# Designing a minibinder against a fungal DNA methyltransferase

A tryptophan marks this site, on a loop that runs from the end of a helix to an arginine. The target is methylated-DNA--protein-cysteine methyltransferase from Sordariomycetes, a DNA repair protein, and the binder has 72 residues. All structures and outcomes here were computed, not measured in experiments.

Target sequence: MTPTKSPSPSPKPTPESQITSSSLSPFQKSVLLLLLQIPPGRFTTYAVLASHLSTSPRAVGNALRRNPFAPQVPCHRVVATGGLLGGFKGKVGGRDGADHPRLEEKRALLLSEGVKTWGREGRVTGRAFDEFV

Starting binder: MESLEGLSREEKIERILERFDDIDSDALNDLANFLRENGVSHEDAAAILLIAIRDSKEDERELRKFLERIFQ

A model of the two together, with the target as the first chain:
Amino acid sequence: MTPTKSPSPSPKPTPESQITSSSLSPFQKSVLLLLLQIPPGRFTTYAVLASHLSTSPRAVGNALRRNPFAPQVPCHRVVATGGLLGGFKGKVGGRDGADHPRLEEKRALLLSEGVKTWGREGRVTGRAFDEFV
Amino acid sequence: MESLEGLSREEKIERILERFDDIDSDALNDLANFLRENGVSHEDAAAILLIAIRDSKEDERELRKFLERIFQ
């Protein structure tokens, strides 16, 4: 009999410290850090983030697709203008199935947080969160 | 009567799929609310909702396959 002694719990890393200590690019880190400001049950848009960062919605979308800390770093709370969960009208959903499973997961996460979704592709309604600091 | 005349194969399929309620949004929204009101964690609720979403999407995929056979 060889009982393994449980180590004392160490402080677990915060999502912020995971982002800042990662090897992600400075731009990707800035995008991911903004996501932490979006409360559960709220959403924002690629356009709002892009405007805040003085960049394009496409660049924001690319950074969010490479988020290794989902869902604790909540990229699922970012939608297209008009409320579509996918990128430009679901065009990203046609690639080898990878984006399609992400849209299903995104919808489920939003629903679990209290964001209602509608229609075949999933659409959210309401005012986008825009109170980034 | 809404017409499919003059539509491409893809347009016909999409017009029909739009009328198929491939996902019951009211049921999903109600399930999500029920789970939250009963104290189910966000993690467990998301897992339950994902299963419901995938089942509904599978039904839509099967209908699409059938439509693709009809509108050759």
């Amino acid at each position: 009999m060889t009982p393994t002694k449980s180590p004392s719990p160490s402080p677990k890393p915060t999502p912020e410290s995971q982002i800042t200590s990662s090897s992600l690019s400075p731009f990707q880190k800035s995008v991911l850090l903004l996501l932490l400001q979006i409360p559960p049950g709220r959403f924002t848009t690629y356009a709002v983030l892009a405007s805040h960062l003085s960049t394009s919605p496409r660049a924001v979308g690319n950074a969010l697709r490479r988020n290794p800390f989902a869902p604790q770093v909540p990229c699922h709370r970012v939608v297209a203008t008009g409320g579509l969960l996918g990128g430009f009208k679901g065009k990203v959903g046609g690639r080898d199935g990878a984006d399609h499973p992400r849209l299903e997961e995104k919808r489920a996460l939003l629903l679990s947080e209290g964001v209602k979704t509608w229609g075949r592709e999933g659409r959210v309604t309401g005012r986008a969160f825009d109170e980034f600091v | 009567m809404e017409s499919l005349e003059g539509l491409s194969r893809e347009e016909k399929i999409e017009r029909i799929l739009e009328r198929f309620d491939d996902i019951d949004s009211d049921a999903l929204n109600d399930l999500a609310n029920f789970l939250r009101e009963n104290g189910v964690s966000h993690e467990d609720a998301a897992a339950i909702l994902l299963i419901a979403i995938r089942d509904s999407k599978e039904d839509e995929r099967e209908l699409r396959k059938f439509l693709e056979r009809i509108f050759q």

In the starting model, the binder's first helix met mainly the target loop around Trp118, while its second lay along the target helix from Glu104 to Glu113. Each step was made on the running best and compared with it. Replacements always refer to the binder.

## Step 1: D30E

Binder Asp30, in the first helix, had no steady contact with the target. With D30E the design ranked far better and became the running best. Glu30 made no steady contact either, so the benefit may have been indirect: glutamate generally suits a helix better than aspartate.

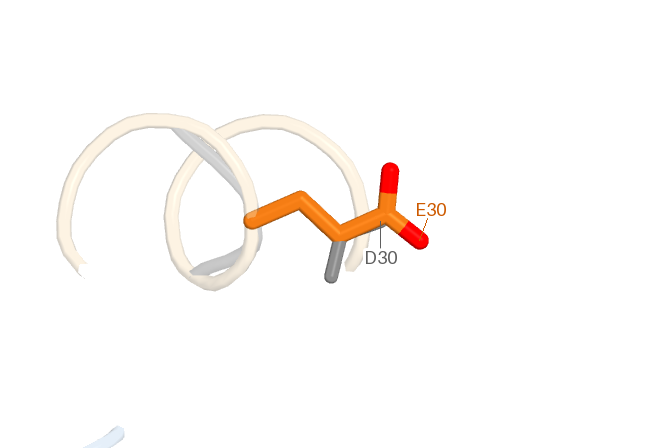
D30E, with no target residue near enough to draw; close-ups show old side chains in gray, new ones in orange and target residues in blue. Each close-up shows one of several predicted models, with close polar atoms joined by dashes; a bond that most other predictions lack is treated as absent in the text.

## Step 2: M1P + H42N

Binder Met1, at the chain's start, had no lasting target contact. His42, in the second helix, hydrogen-bonded to the backbone of target Ser112 and rested against Glu113. The pair scored below the running best. Pro1 stayed clear and Asn42 only grazed those two residues, perhaps because asparagine has less reach.

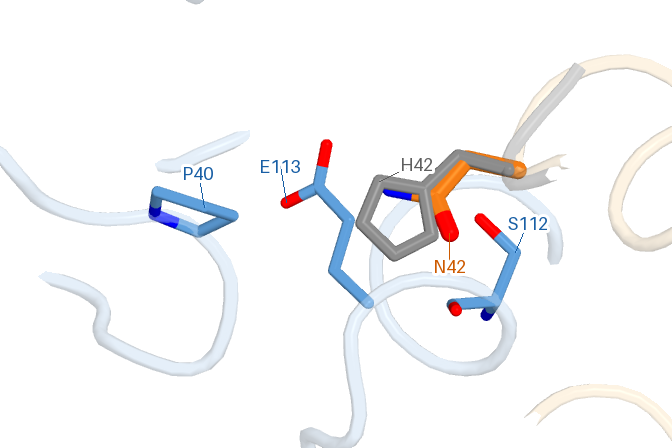
H42N beside target Pro40, Ser112 and Glu113.

## Step 3: H42N + D59L + F66D

H42N, at the contact with target Ser112 and Glu113, came with replacements of Asp59 and Phe66, second-helix residues off the interface. This variant ranked far worse, and no reliable complex was predicted. Aspartate in place of a possibly buried phenylalanine could disturb the fold, but no single replacement could be blamed.

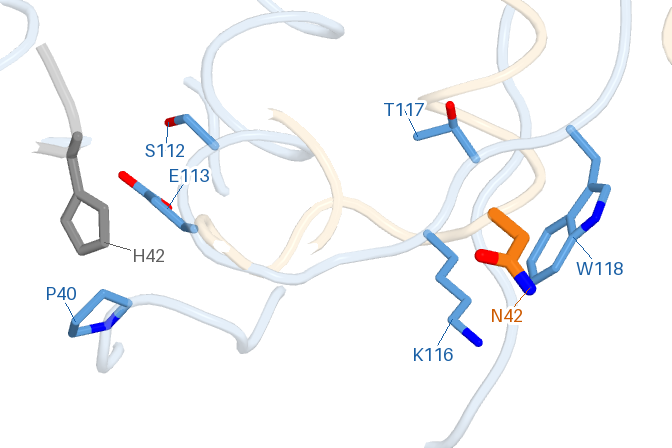
H42N overlaid on the earlier pose, with target residues including Ser112, Glu113 and Trp118.

## Step 4: L50E

Binder Leu50, in the second helix, packed against target Glu104 and Glu105. L50E scored far below the running best and left the binder's placement uncertain. Leucine can cover the hydrocarbon stems of those glutamates, whereas another glutamate would probably repel them.

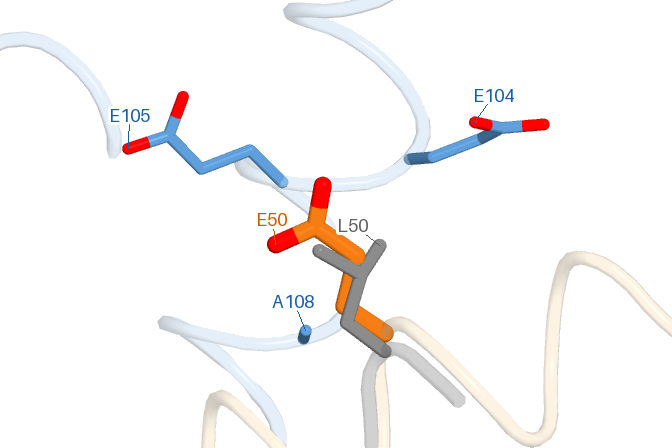
L50E with target Glu104, Glu105 and Ala108.

## Step 5: M1P + H42N + E58Y

Of the three binder residues replaced, only His42 touched the target, at Ser112 and Glu113; Glu58 sat in the second helix, off the interface. The combination ranked far worse. Without a dependable pose, there were no new contacts to interpret.

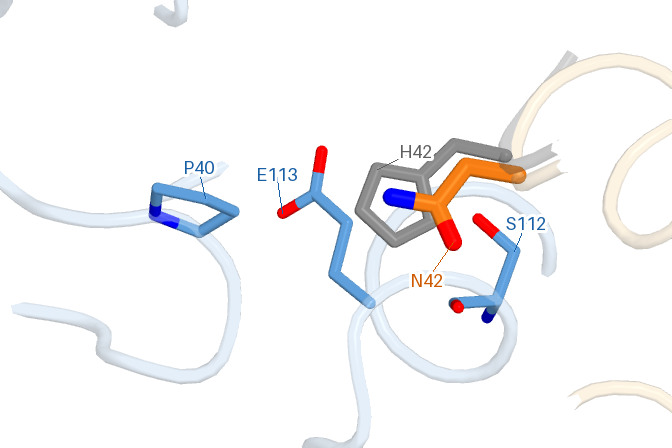
H42N near target Pro40, Ser112 and Glu113.

## Step 6: H42N

Here the binder histidine that met target Ser112 and Glu113 was replaced on its own. The design scored far below the running best, with no trustworthy pose. H42N was thus enough to do harm in this background, plausibly through loss of the backbone hydrogen bond.

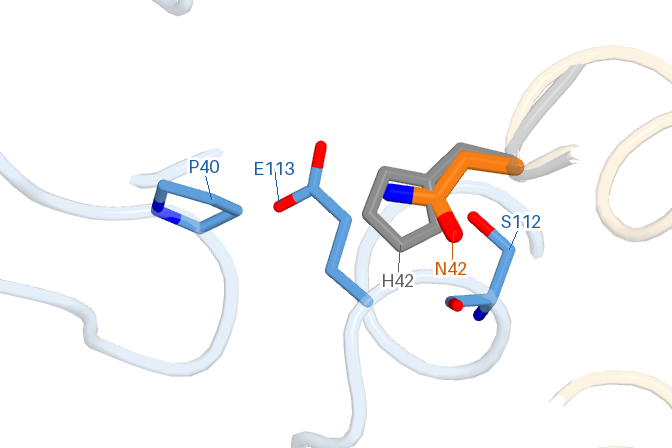
The single replacement H42N, with target Pro40, Ser112 and Glu113.

## Step 7: E37R + H42N

E37R reversed a first-helix charge that had no steady target partner, while H42N again altered the contact with target Ser112 and Glu113. Together they ranked far worse. The complex was poorly defined, as with H42N alone.

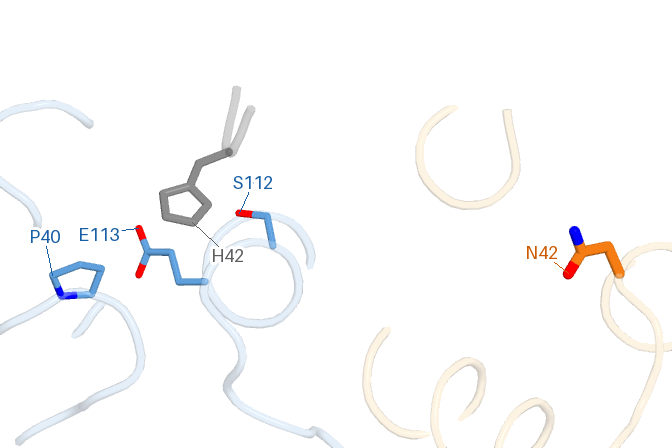
H42N superimposed on the earlier pose, beside target Pro40, Ser112 and Glu113.

## Step 8: E37R

Binder Glu37, off the interface, was now the only residue replaced. The design ranked about level with the running best, which was kept. Arg37 found no target partner either, suggesting that this position tolerates either charge and that H42N drove the loss in step 7.

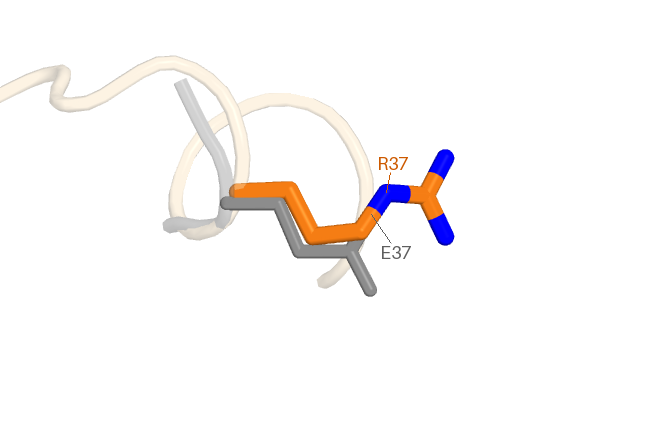
E37R, with no target residue in drawing range.

## Step 9: H42N + E58Y

This pair replaced binder His42, the partner of target Ser112 and Glu113, and the noncontacting Glu58. It scored far below the running best and yielded no credible pose. Tyrosine evidently did not make up for the missing histidine.

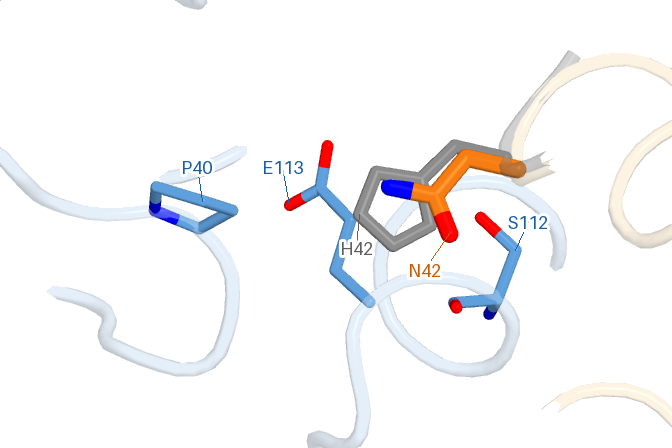
H42N and the nearby target residues Pro40, Ser112 and Glu113.

## Step 10: S25D + N29F + L50F

In the binder's first helix, Ser25 packed against target Trp118 and hydrogen-bonded to Arg107 and the Gly119 backbone. Asn29 lay against Lys116 and bonded to the Thr117 backbone, while Leu50 covered Glu104 and Glu105.

The variant ranked far worse, and its position on the target was unresolved. Phenylalanine cannot supply asparagine's side-chain hydrogen bond and might crowd position 50, but the three effects could not be separated.

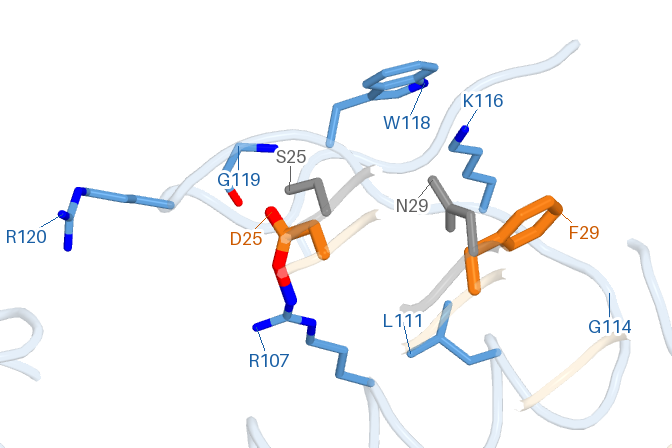
S25D and N29F with target residues including Arg107, Lys116, Trp118 and Gly119.

## Step 11: H42N + F66D

Binder His42 touched target Ser112 and Glu113, whereas Phe66 had no steady contact. Replacing both put the design far below the running best, with no reliable pose. Since H42N alone had done the same, this revealed little about Phe66.

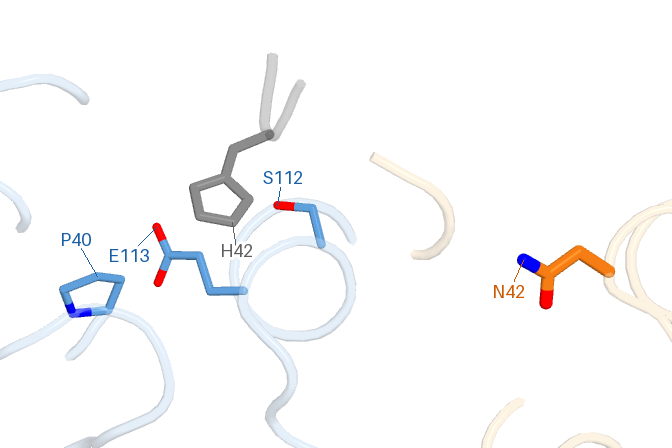
H42N laid onto the earlier pose, near target Pro40, Ser112 and Glu113.

## Step 12: M1P

Binder Met1, in the terminal loop, had no steady target contact. M1P alone ranked worse. Proline made no contact either; elsewhere, binder Ala46 gained packing against target Ala108, and binder Arg64 no longer sat close to the like-charged target Arg120. Those shifts did not explain the decline.

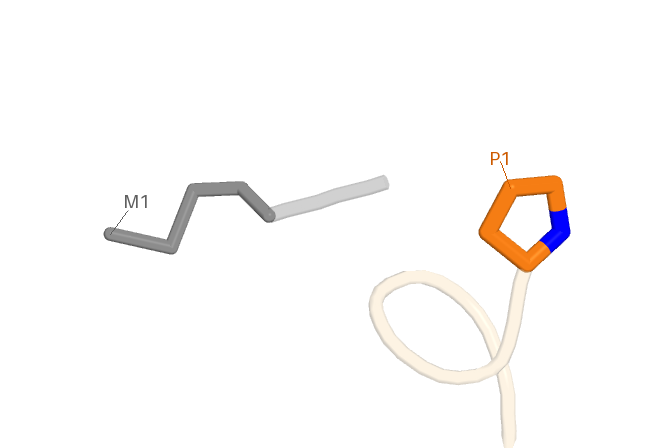
M1P, with the old binder laid onto the new pose and no target residue near enough to draw.

## Step 13: H42N + D55I + D59L

H42N, at the contact with target Ser112 and Glu113, was combined with hydrophobic replacements of two noncontacting aspartates in the second helix. The trio ranked better, and all three were carried forward.

Asn42 only brushed the target, Ile55 and Leu59 made no steady contact, and binder Arg64 was no longer near target Arg120. Removing the aspartates may have steadied the helix or reduced repulsion from the target's glutamates enough to offset H42N. Neither was tested alone.

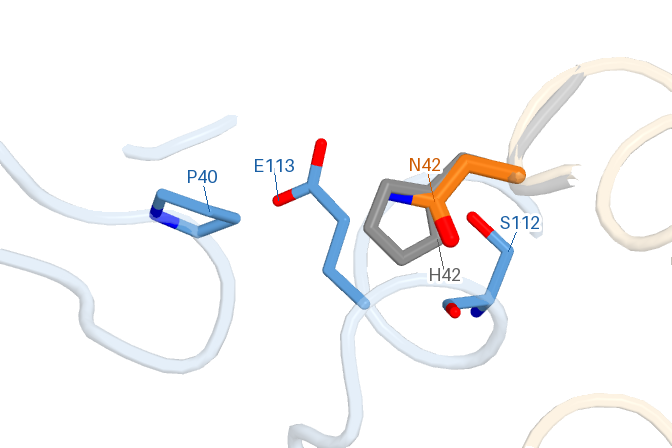
H42N with target Pro40, Ser112 and Glu113.

## Step 14: N42T

Binder Asn42 only skimmed target Ser112 and Glu113. N42T scored about even with the running best and was not adopted. Threonine packed against Ser112, but in this background the design seemed to depend little on that contact.

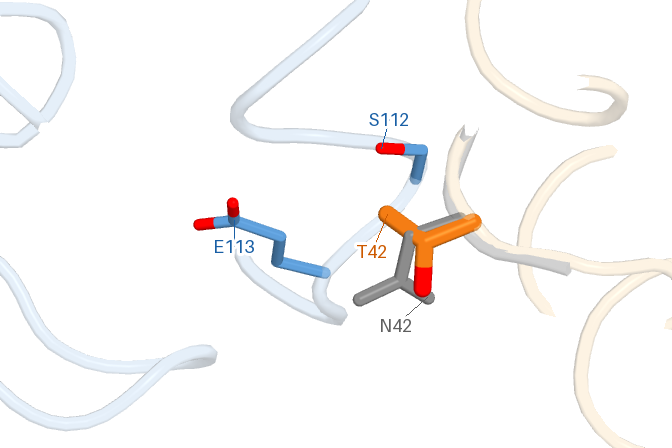
N42T beside target Ser112 and Glu113.

## Step 15: N29R + R36L + L50A

Binder Asn29 met target Lys116 and the Thr117 backbone, Arg36 in the first helix grazed Leu111 through Gly114, and Leu50 covered Glu104 and Glu105. Replacing all three ranked far worse, leaving no convincing pose. Arginine might repel Lys116 and alanine would cover less surface, though neither effect was isolated.

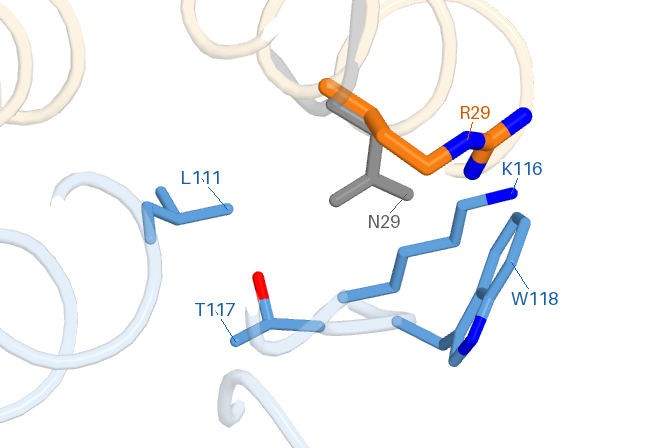
N29R overlaid on the earlier pose, with target Leu111, Lys116, Thr117 and Trp118.

## Step 16: A32M

Binder Ala32, in the first helix, sat against target Leu111. A32M scored below the running best. Yet methionine kept that contact and reached Gly114 and Lys116, while binder Arg36 gained a hydrogen bond to the target's Ser112 backbone and binder Lys57 packed against target Asp99. The larger side chain may have strained a close fit.

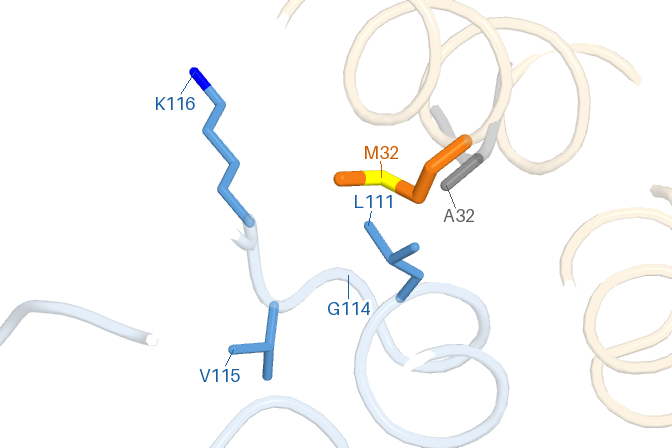
A32M among target Leu111, Gly114, Val115 and Lys116.

## Step 17: A46E

Binder Ala46, in the second helix, rested on target Leu109. With A46E, the design ranked worse. Glutamate touched both Ala108 and Leu109, and binder Lys57 gained a salt bridge to target Glu104. However, binder Ala45 lost its packing against target Ser112, and Arg64 again approached target Arg120. A larger, charged group probably suited this nonpolar patch poorly.

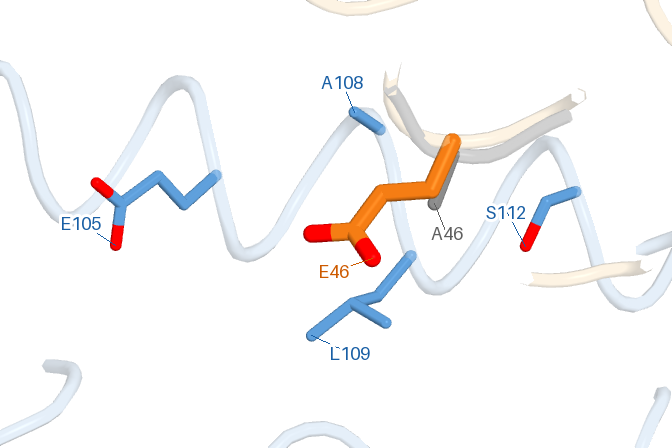
A46E with target Glu105, Ala108, Leu109 and Ser112.

## Step 18: S25D + K57R

Binder Ser25 met target Trp118 and the Gly119 backbone. Lys57, in the second helix, formed a salt bridge with target Asp99 and lay against Glu104. The double replacement scored far below the running best.

Asp25 kept the loop contacts and added a salt bridge to target Arg107. Arg57 bonded to the Arg120 backbone but brought positive charge close to Arg107 and Arg120, and binder Glu60 lost its packing against Arg120. Repulsion is a plausible cause, although S25D may have contributed.

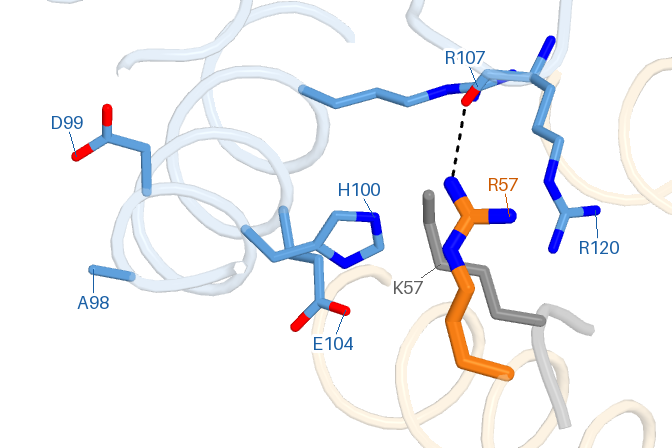
K57R with target residues including Asp99, Glu104, Arg107 and Arg120.

## Step 19: D24A + E58Y

Neither binder Asp24, in the first helix, nor Glu58, in the second, touched the target steadily. The pair ranked better and became the running best.

The new side chains also stayed off the target, but binder Glu14 and Asp21 gained salt bridges to target Arg120, and Ser25 gained a hydrogen bond to Arg107. Alanine may have steadied the first helix beside the loop, though the credit belongs to the pair.

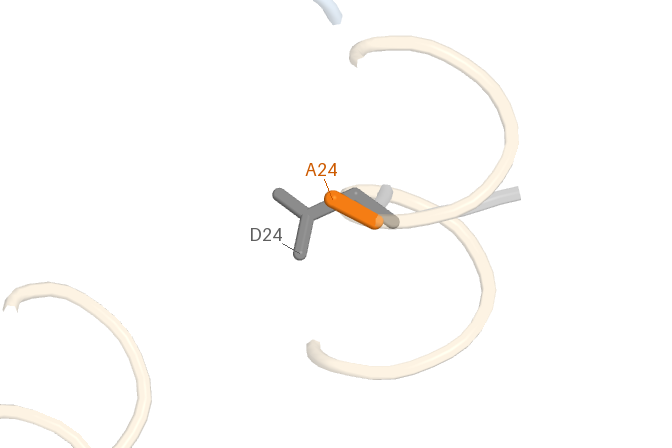
D24A, with no target residue close enough to show.

## The overall best

The design from step 19 carried D24A + D30E + H42N + D55I + E58Y + D59L. It ranked far better than the start, and its interface was predicted with confidence.

Final binder: MESLEGLSREEKIERILERFDDIASDALNELANFLRENGVSNEDAAAILLIAIRISKYLERELRKFLERIFQ

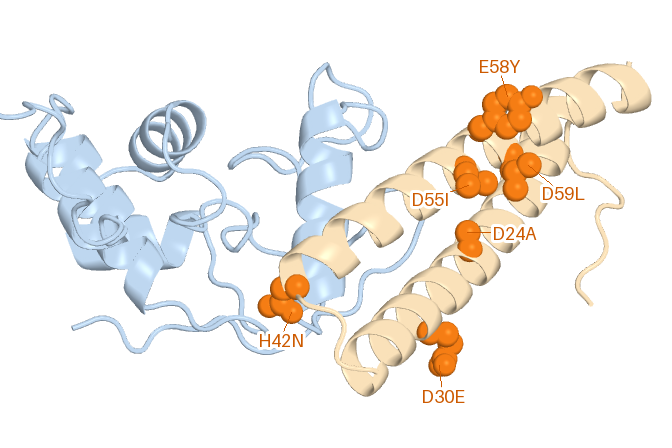
The final complex, with the target pale blue, the binder pale orange and side chains that differ from the start as orange spheres.

## What this target wants

Along the target helix, the predictions favored nonpolar binder side chains: Leu49 on Ala108, Leu111 and Ser112, Leu50 on Glu104 and Glu105, and Ile53 on Glu104, Arg107 and Ala108. Small alanines at binder positions 32, 45 and 46 completed the fit, and Arg54 and Lys57 met target Glu104. Positions 45, 49, 53 and 54 were never varied, so their roles rest on modelled contacts.

At the target loop, the models favored compact polar residues, with binder Ser25 and Asn29 bonding to the backbone on either side of Trp118. Binder Glu14, Asp21 and Glu60 supplied negative charge around target Arg120.

The predictions argued against glutamate at binder positions 46 and 50, methionine at 32, proline at 1 and, less certainly, arginine at 57. Asparagine at 42 was tolerated only once D55I and D59L were both present. Every improvement included replacing an aspartate outside the interface, so the predictions favored keeping the central contacts and refining the helices that carry them.